# A nanobody against a Dyadobacter DUF5615 protein

The target is a DUF5615 domain-containing protein from Dyadobacter: MKSYRFLIDVNLPKNFGFFNSNDFEFVIDINGKWPDKDIWEYARQNQLVIVTKDSDFYHRSLLNQDDVKVIYLKLGNLLLRDLHIYFIKNWDAIISHLDDSKMIIAYQTSIETIVL

The starting nanobody has this sequence: DVQLVESGGGLVQPGGSLRLSCAASGFTSSILFMGWFRQAPGKEREFIGAIDVGDGITYYEVSEKGRFTISRDNSKNTLYLQMNSLRPEDTAVYYCAAMDRNSPGGRWDYWGQGTLVTVSS

Modelled complex:
């Protein structure tokens, strides 16, 4: 599997030990007020996978031919602790699909992929 | 180099309790999480729960909440799994694991040899 780096959208919690590695950048650390188009362009220029709960990035992925990969989290209303458990448990399975997908849609109990 | 050694497994009657221990050596500041997994015969390994080494917050698989408790003795680098109200379906090999920030994110890098728990009358 190729090595990936990730751009975490503003709507996801930052204060979580799982994200304490060089693999993660956070939109809130760069410009928490960026419009989605600037987040997209930054990810494209820096070869980052966007991790988001925001449907705008889902729609952008479907409409654009860019190389930007998206992990779209459709987890519903999880409590913060349940969201943390979700990452600890499922991240490896989610990222294992990145080589073959332009988008991964993650549900609480399943994963859907959109191929190139 | 991190090494993990589980102990405390054995035979127990249904409804009983066991406490598993995981002694860690070579432990470094790069370890983010320690956790417990189990594997029953013929089944995939399953996540039980984890503790964040930095802040002590515990996370449990929803189905195991309430019966199992994870704790850690920082002074001895020992992870514990307290298991109560044991059932025959809890019979499995139990593994201790550790997650290192310096490997690809979300991977459990270090594993113990496992300790067998048998719940049978």
């Amino acid at each position: 599997m190729k090595s990936y780096r990730f751009l975490i959208d503003v709507n996801l919690p930052k204060n979580f030990g799982f994200f304490n590695s060089n693999d993660f950048e956070f939109v809130i650390d760069i410009n928490g007020k960026w419009p989605d188009k600037d987040i997209w362009e930054y990810a494209r220029q820096n070869q980052l996978v966007i991790v988001t709960k925001d449907s705008d990035f889902y729609h952008r992925s479907l409409l654009n031919q860019d190389d930007v990969k998206v992990i779209y989290l459709k987890l519903g209303n999880l409590l913060l602790r349940d969201l943390h458990i979700y990452f600890i448990k499922n991240w490896d399975a989610i990222i294992s699909h990145l080589d073959d997908s332009k988008m991964i849609i993650a549900y609480q109990t399943s994963i859907e992929t959109i191929v190139l | 180099d991190v090494q993990l050694v589980e102990s405390g497994g054995g035979l127990v009657q249904p409804g009983g309790s066991l406490r598993l221990s995981c002694a860690a050596s070579g432990f470094t500041s790069s370890i983010l999480f320690m956790g417990w997994f189990r594997q029953a015969p013929g089944k995939e390994r399953e996540f039980i729960g984890a503790i964040d080494v930095g802040d002590g917050i515990t996370y449990y698989e929803v189905s195991e909440k309430g019966r199992f408790t994870i704790s850690r003795d920082n002074s001895k680098n020992t992870l514990y799994l307290q298991m109560n109200s044991l059932r025959p379906e809890d019979t499995a090999v139990y593994y201790c694991a550790a997650m290192d920030r310096n490997s690809p994110g979300g991977r459990w890098d270090y594993w113990g040899q496992g300790t067998l728990v048998t719940v049978s009358s």

All structures and binding outcomes here come from computation, not measurement. Residues are numbered sequentially along each chain, without an antibody numbering scheme.

The site combines loops and a helical face. The target's loop residues F16, G17 and F18 lead into the polar run N20, S21, N22 and D23, while M1, Y4 and F6 add nonpolar surface near the N-terminus. The helical face mixes hydrophobic I85, I88, W91 and I95 with R81, H84, K89 and D92.

## CDR3 beside the polar loop

The first candidate carries D100T in the binder's CDR3. The starting design has no reliable pose, so the aspartate's contacts are unknown. Put simply, D100T is predicted to make the nanobody bind far more tightly, and this becomes the working design. T100 only grazes target S21, which hardly explains the gain. Removing a negative charge near a loop that carries target D23 may help.

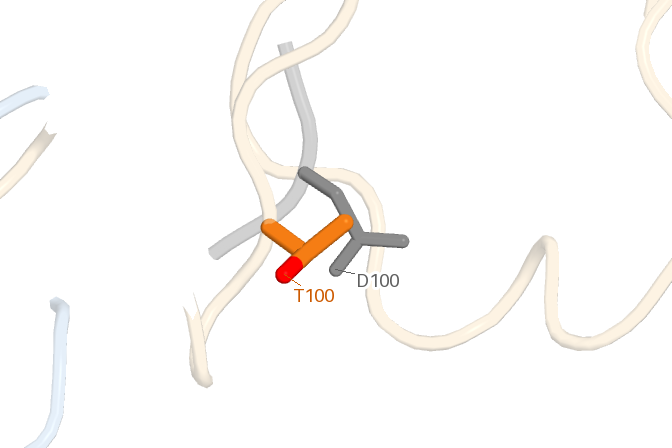
D100T, with the old side chain gray and the new one orange; target residues, blue in the close-ups, are too distant to appear here. In every panel, a dashed line is a polar contact in that particular model; only those that persist from model to model count as bonds in the text.

## Side chains across the three CDRs

F33E replaces a CDR1 phenylalanine that rests against target F16, G17, F18 and I88. The prediction flags a large drop in affinity. No dependable pose remains, probably because a carboxylate is costly to bury against this nonpolar patch.

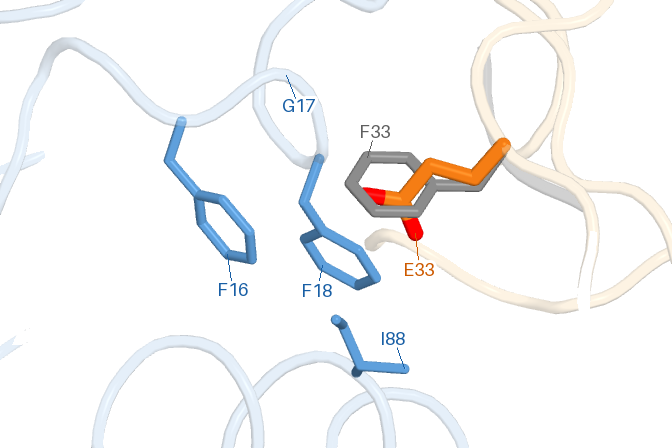
F33E laid onto the earlier design's pose, with target F16, G17, F18 and I88.

In CDR2, I57Q changes an isoleucine that just brushes target R81. Predicted affinity after this mutation turns out far lower, and the complex has no convincing arrangement. So slight a contact does not explain the loss; the isoleucine may instead support the shape of its own loop.

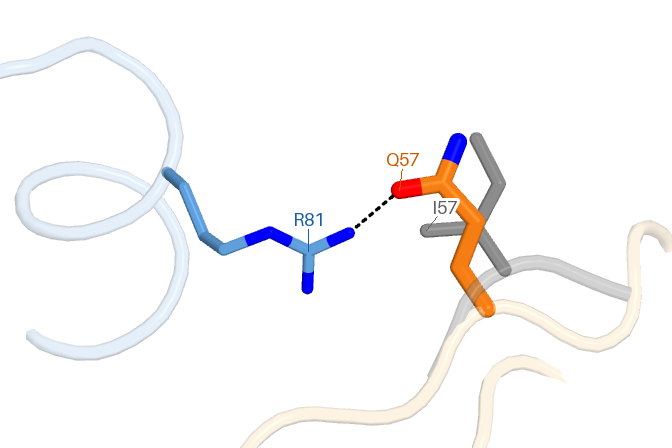
I57Q beside target R81.

R107N shortens a CDR3 arginine that lies against target M1, D92 and I95. This candidate is dropped, with far weaker binding expected. Its placement becomes uncertain. Asparagine plausibly lacks both the reach to cover the nonpolar residues and the charge to complement D92.

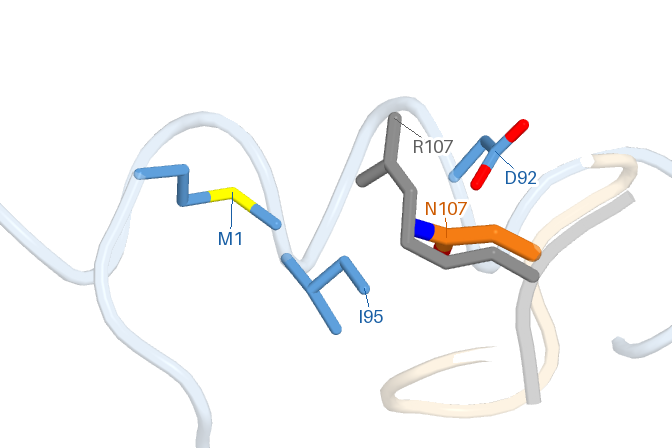
R107N with target M1, D92 and I95.

## Around target F18

M99I alters a CDR3 methionine in contact with target F18. Computed against the working design, the outcome is strongly positive for binding, and M99I is carried forward with D100T. I99 still meets F18. Elsewhere, binder R101 gains contact with target N22, and binder F33 loses target F16. The branched, less flexible isoleucine may steady CDR3 against the polar loop.

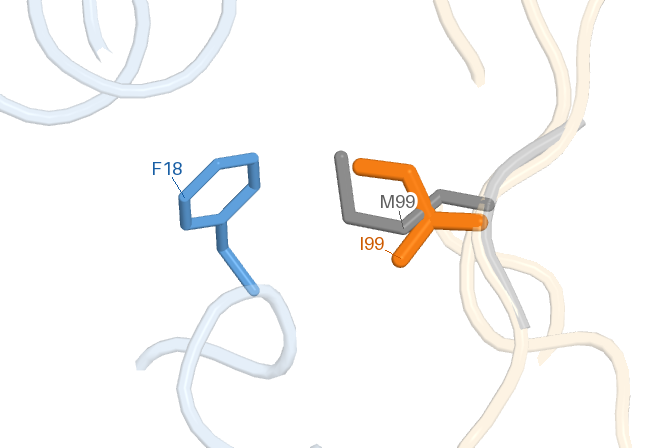
M99I next to target F18.

F33S puts serine in place of the binder ring that now touches target G17, F18 and I88. In short, the modelled nanobody holds on far less tightly. It has no trustworthy pose. Since serine is neutral, losing the ring seems harmful even without an added charge.

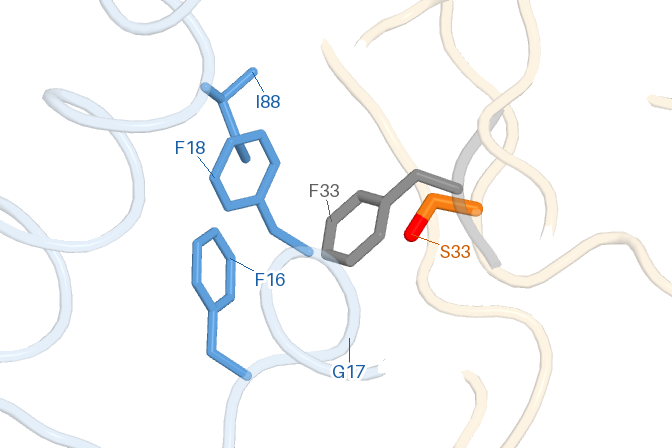
F33S with target F16, G17, F18 and I88.

I99F exchanges the binder isoleucine against target F18 for an aromatic residue. Predicted affinity registers a steep fall. F99 still touches F18, so the contacts offer no explanation. With isoleucine ahead of both methionine and phenylalanine, compact shape probably matters more here than hydrophobic area.

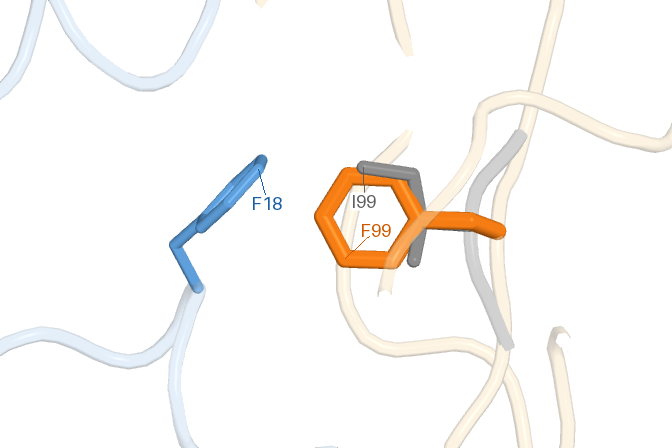
I99F next to target F18.

## The target's N-terminal edge

S103D changes a CDR3 serine that lightly touches target S21 and D23. Modelled affinity comes out lower. D103 hydrogen-bonds to target S3 and the backbone of Y4, and binder P104 gains contact with target M1, F6 and I95. However, the new carboxylate sits close to target D23, binder L32 leaves target S21, and binder R101 loses its backbone pairing and packing with target N22. Charge repulsion and a disturbed polar loop interface likely outweigh the additions.

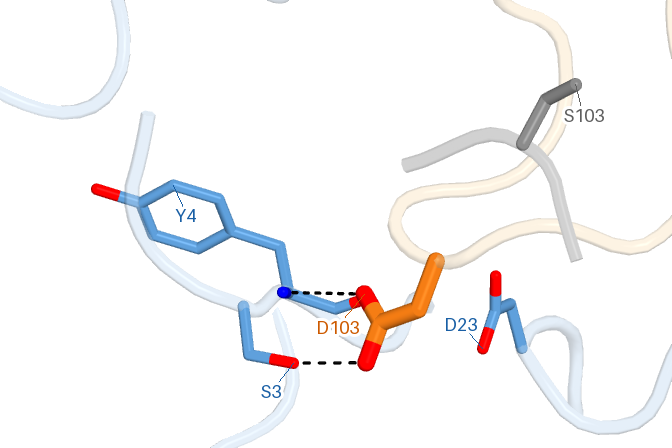
S103D, with the old binder laid onto the new pose, near target S3, Y4 and D23.

G105M adds a side chain to a CDR3 glycine whose backbone hydrogen-bonds to target D23 and W91. The candidate brings no clear predicted gain or loss, and glycine stays. M105 keeps those bonds and reaches target M1, S3, Y4, F6 and I95. Meanwhile, binder R107 loses target M1, and binder W108 loses its backbone bond to target D92. The new packing may simply offset what it displaces.

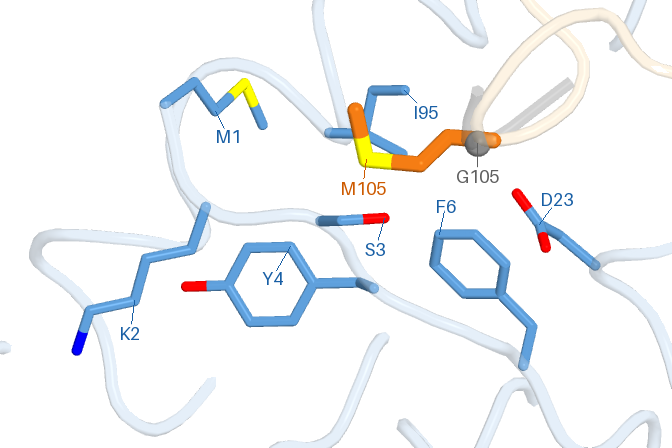
G105M among target M1, S3, Y4, F6, D23 and I95.

## CDR1 and the flanks of CDR3

F33T places threonine where the binder's phenylalanine meets target G17, F18 and I88. Set against the working design, the computed result is strongly negative for binding. T33 only skims G17 and F18 and does not reach I88. Binder S103 gains a backbone hydrogen bond to target S21, while binder W108 loses its backbone bond to target D92. Like glutamate and serine, threonine apparently cannot bridge loop and helix as the ring does.

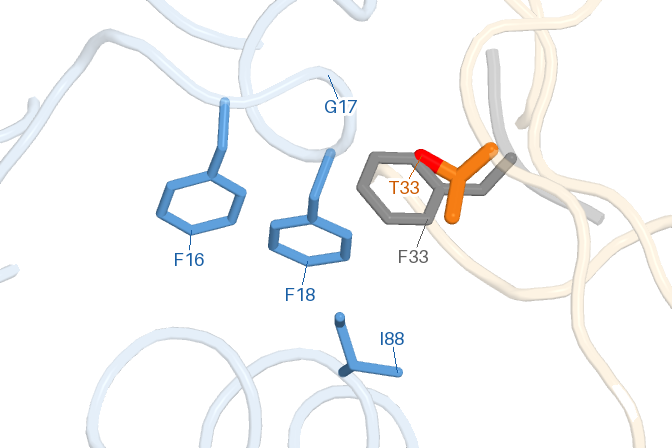
F33T with target F16, G17, F18 and I88.

T100S removes a methyl group from the binder threonine that grazes target S21. Put simply, the nanobody is expected to bind about as before, and T100 is retained. Serine makes the same marginal contact, suggesting that the benefit of D100T comes from removing aspartate more than from anything particular to threonine.

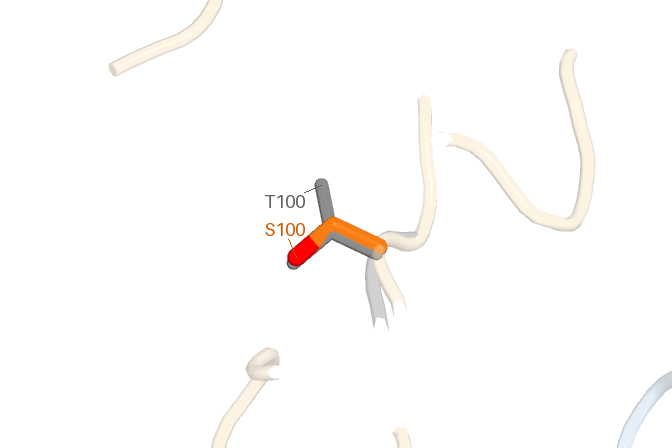
T100S, with no target residue near enough to draw.

D109A neutralizes a CDR3 aspartate that has no persistent contact with the target. The prediction signals higher affinity, and the mutation joins the working design. Alanine makes no lasting contact either, so any benefit is presumably indirect. It could ease longer-range repulsion from target D23 and D92, or change the conformation CDR3 prefers.

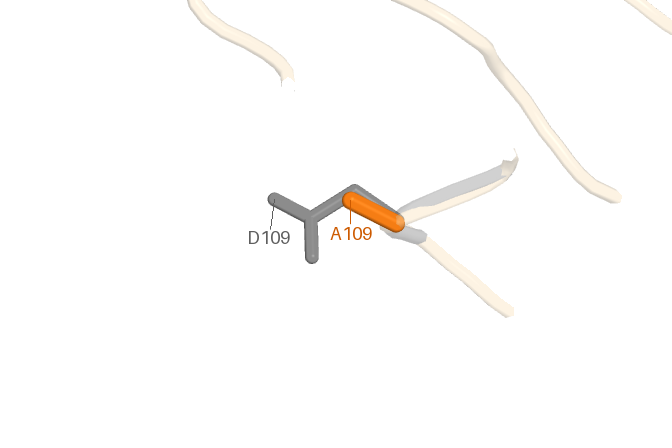
D109A, with no target residue near enough to draw.

## Along CDR3, from polar loop to helix

R101K changes a binder arginine that pairs backbone to backbone with target N22 and lies against it. R101 also hydrogen-bonds to the backbone of target N20 and, through its own backbone, to target S21. Predicted affinity turns out essentially unchanged, so arginine remains. K101 keeps the pairing and adds a backbone bond to N22 but lacks the bonds to N20 and S21, while binder F33 regains target F16. Main-chain pairing, perhaps with a positive charge, seems to be enough here.

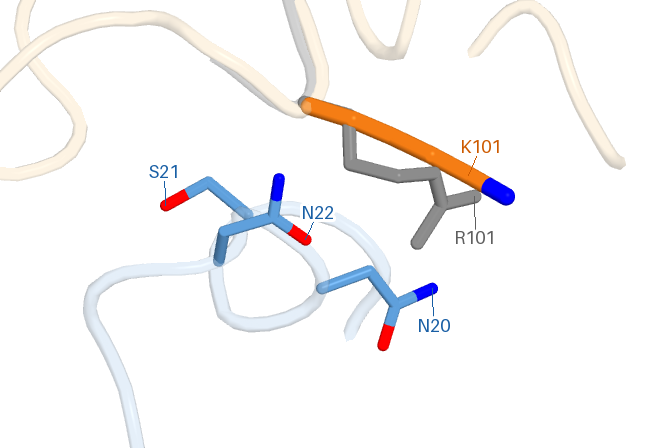
R101K alongside target N20, S21 and N22.

G105L introduces leucine at the binder glycine that bonds to target D23 and W91. This candidate is set aside, as it is predicted to bind worse. L105 preserves both bonds and touches target M1, Y4, F6 and I95. Binder F33 picks up target F16, but binder R101 loses its backbone bond to target S21. Branched leucine may be harder for the loop to accommodate than flexible methionine, although the two are tested in slightly different backgrounds.

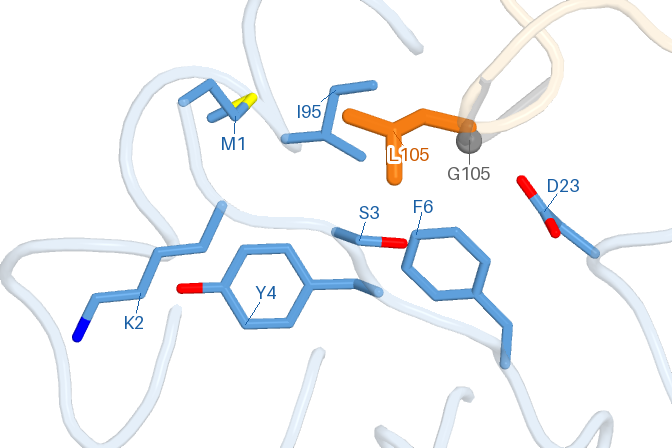
G105L among target M1, Y4, F6, D23 and I95.

R107L puts a hydrophobic residue in place of the binder arginine spanning target M1, D92 and I95. Compared with the working design, the computed effect on binding is sharply negative. L107 retains D92 and I95 but misses M1. Binder L32 and R101 lose their interactions with target S21, and binder E61 loses its packing against target K89. Together with R107N, this suggests a need for length, positive charge or both.

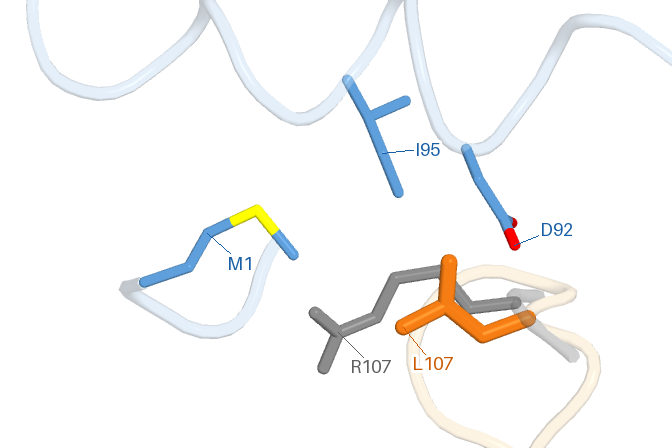
R107L with target M1, D92 and I95.

## CDR1 against the polar loop

L32W enlarges a binder leucine nestled against target N20 and S21. In plain terms, the nanobody is predicted to bind far less tightly. W32 covers target G17, F18, N20 and S21 and hydrogen-bonds to the G17 backbone. Yet binder Y59 loses its hydrogen bond to target H84, and binder R101 loses its backbone bonds to target S21 and N22. The bulky indole probably pushes the rest of the interface out of register.

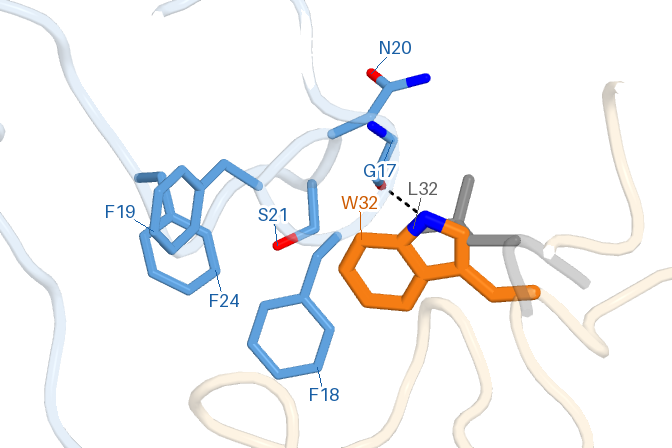
L32W with target G17, F18, F19, N20, S21 and F24.

## The whole interface

The best design carries M99I, D100T and D109A. It is predicted to bind far better than the start, with a confidently modelled interface.

Its sequence is: DVQLVESGGGLVQPGGSLRLSCAASGFTSSILFMGWFRQAPGKEREFIGAIDVGDGITYYEVSEKGRFTISRDNSKNTLYLQMNSLRPEDTAVYYCAAITRNSPGGRWAYWGQGTLVTVSS

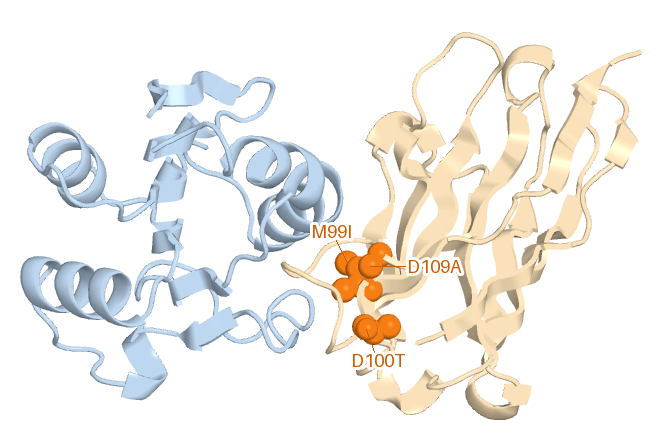
The final complex, with the target pale blue, the binder pale orange and the side chains that differ from the start as orange spheres.

Around target F18, the predictions favor phenylalanine at binder position 33 and compact, branched isoleucine at 99. Along the polar loop, they favor leucine over tryptophan at 32, a small neutral residue at 100, and arginine or lysine at 101, with its backbone paired to target N22. Glycine suffices at 105, while 107 is best served by a long, positive arginine across target M1, D92 and I95.

The modelled grip on the helical face also involves binder residues that no candidate varies. Aromatic F47, Y59 and W108 gather around target I88, the T58 backbone bonds to target R81, and E61 forms a salt bridge with target K89.

The predictions disfavor aspartate at binder positions 100, 103 and 109, small or polar replacements at 33, glutamine in place of I57, and aromatic bulk at 32 or 99. Added contacts bring no predicted advantage here when they come at the cost of CDR3's existing backbone hydrogen bonds.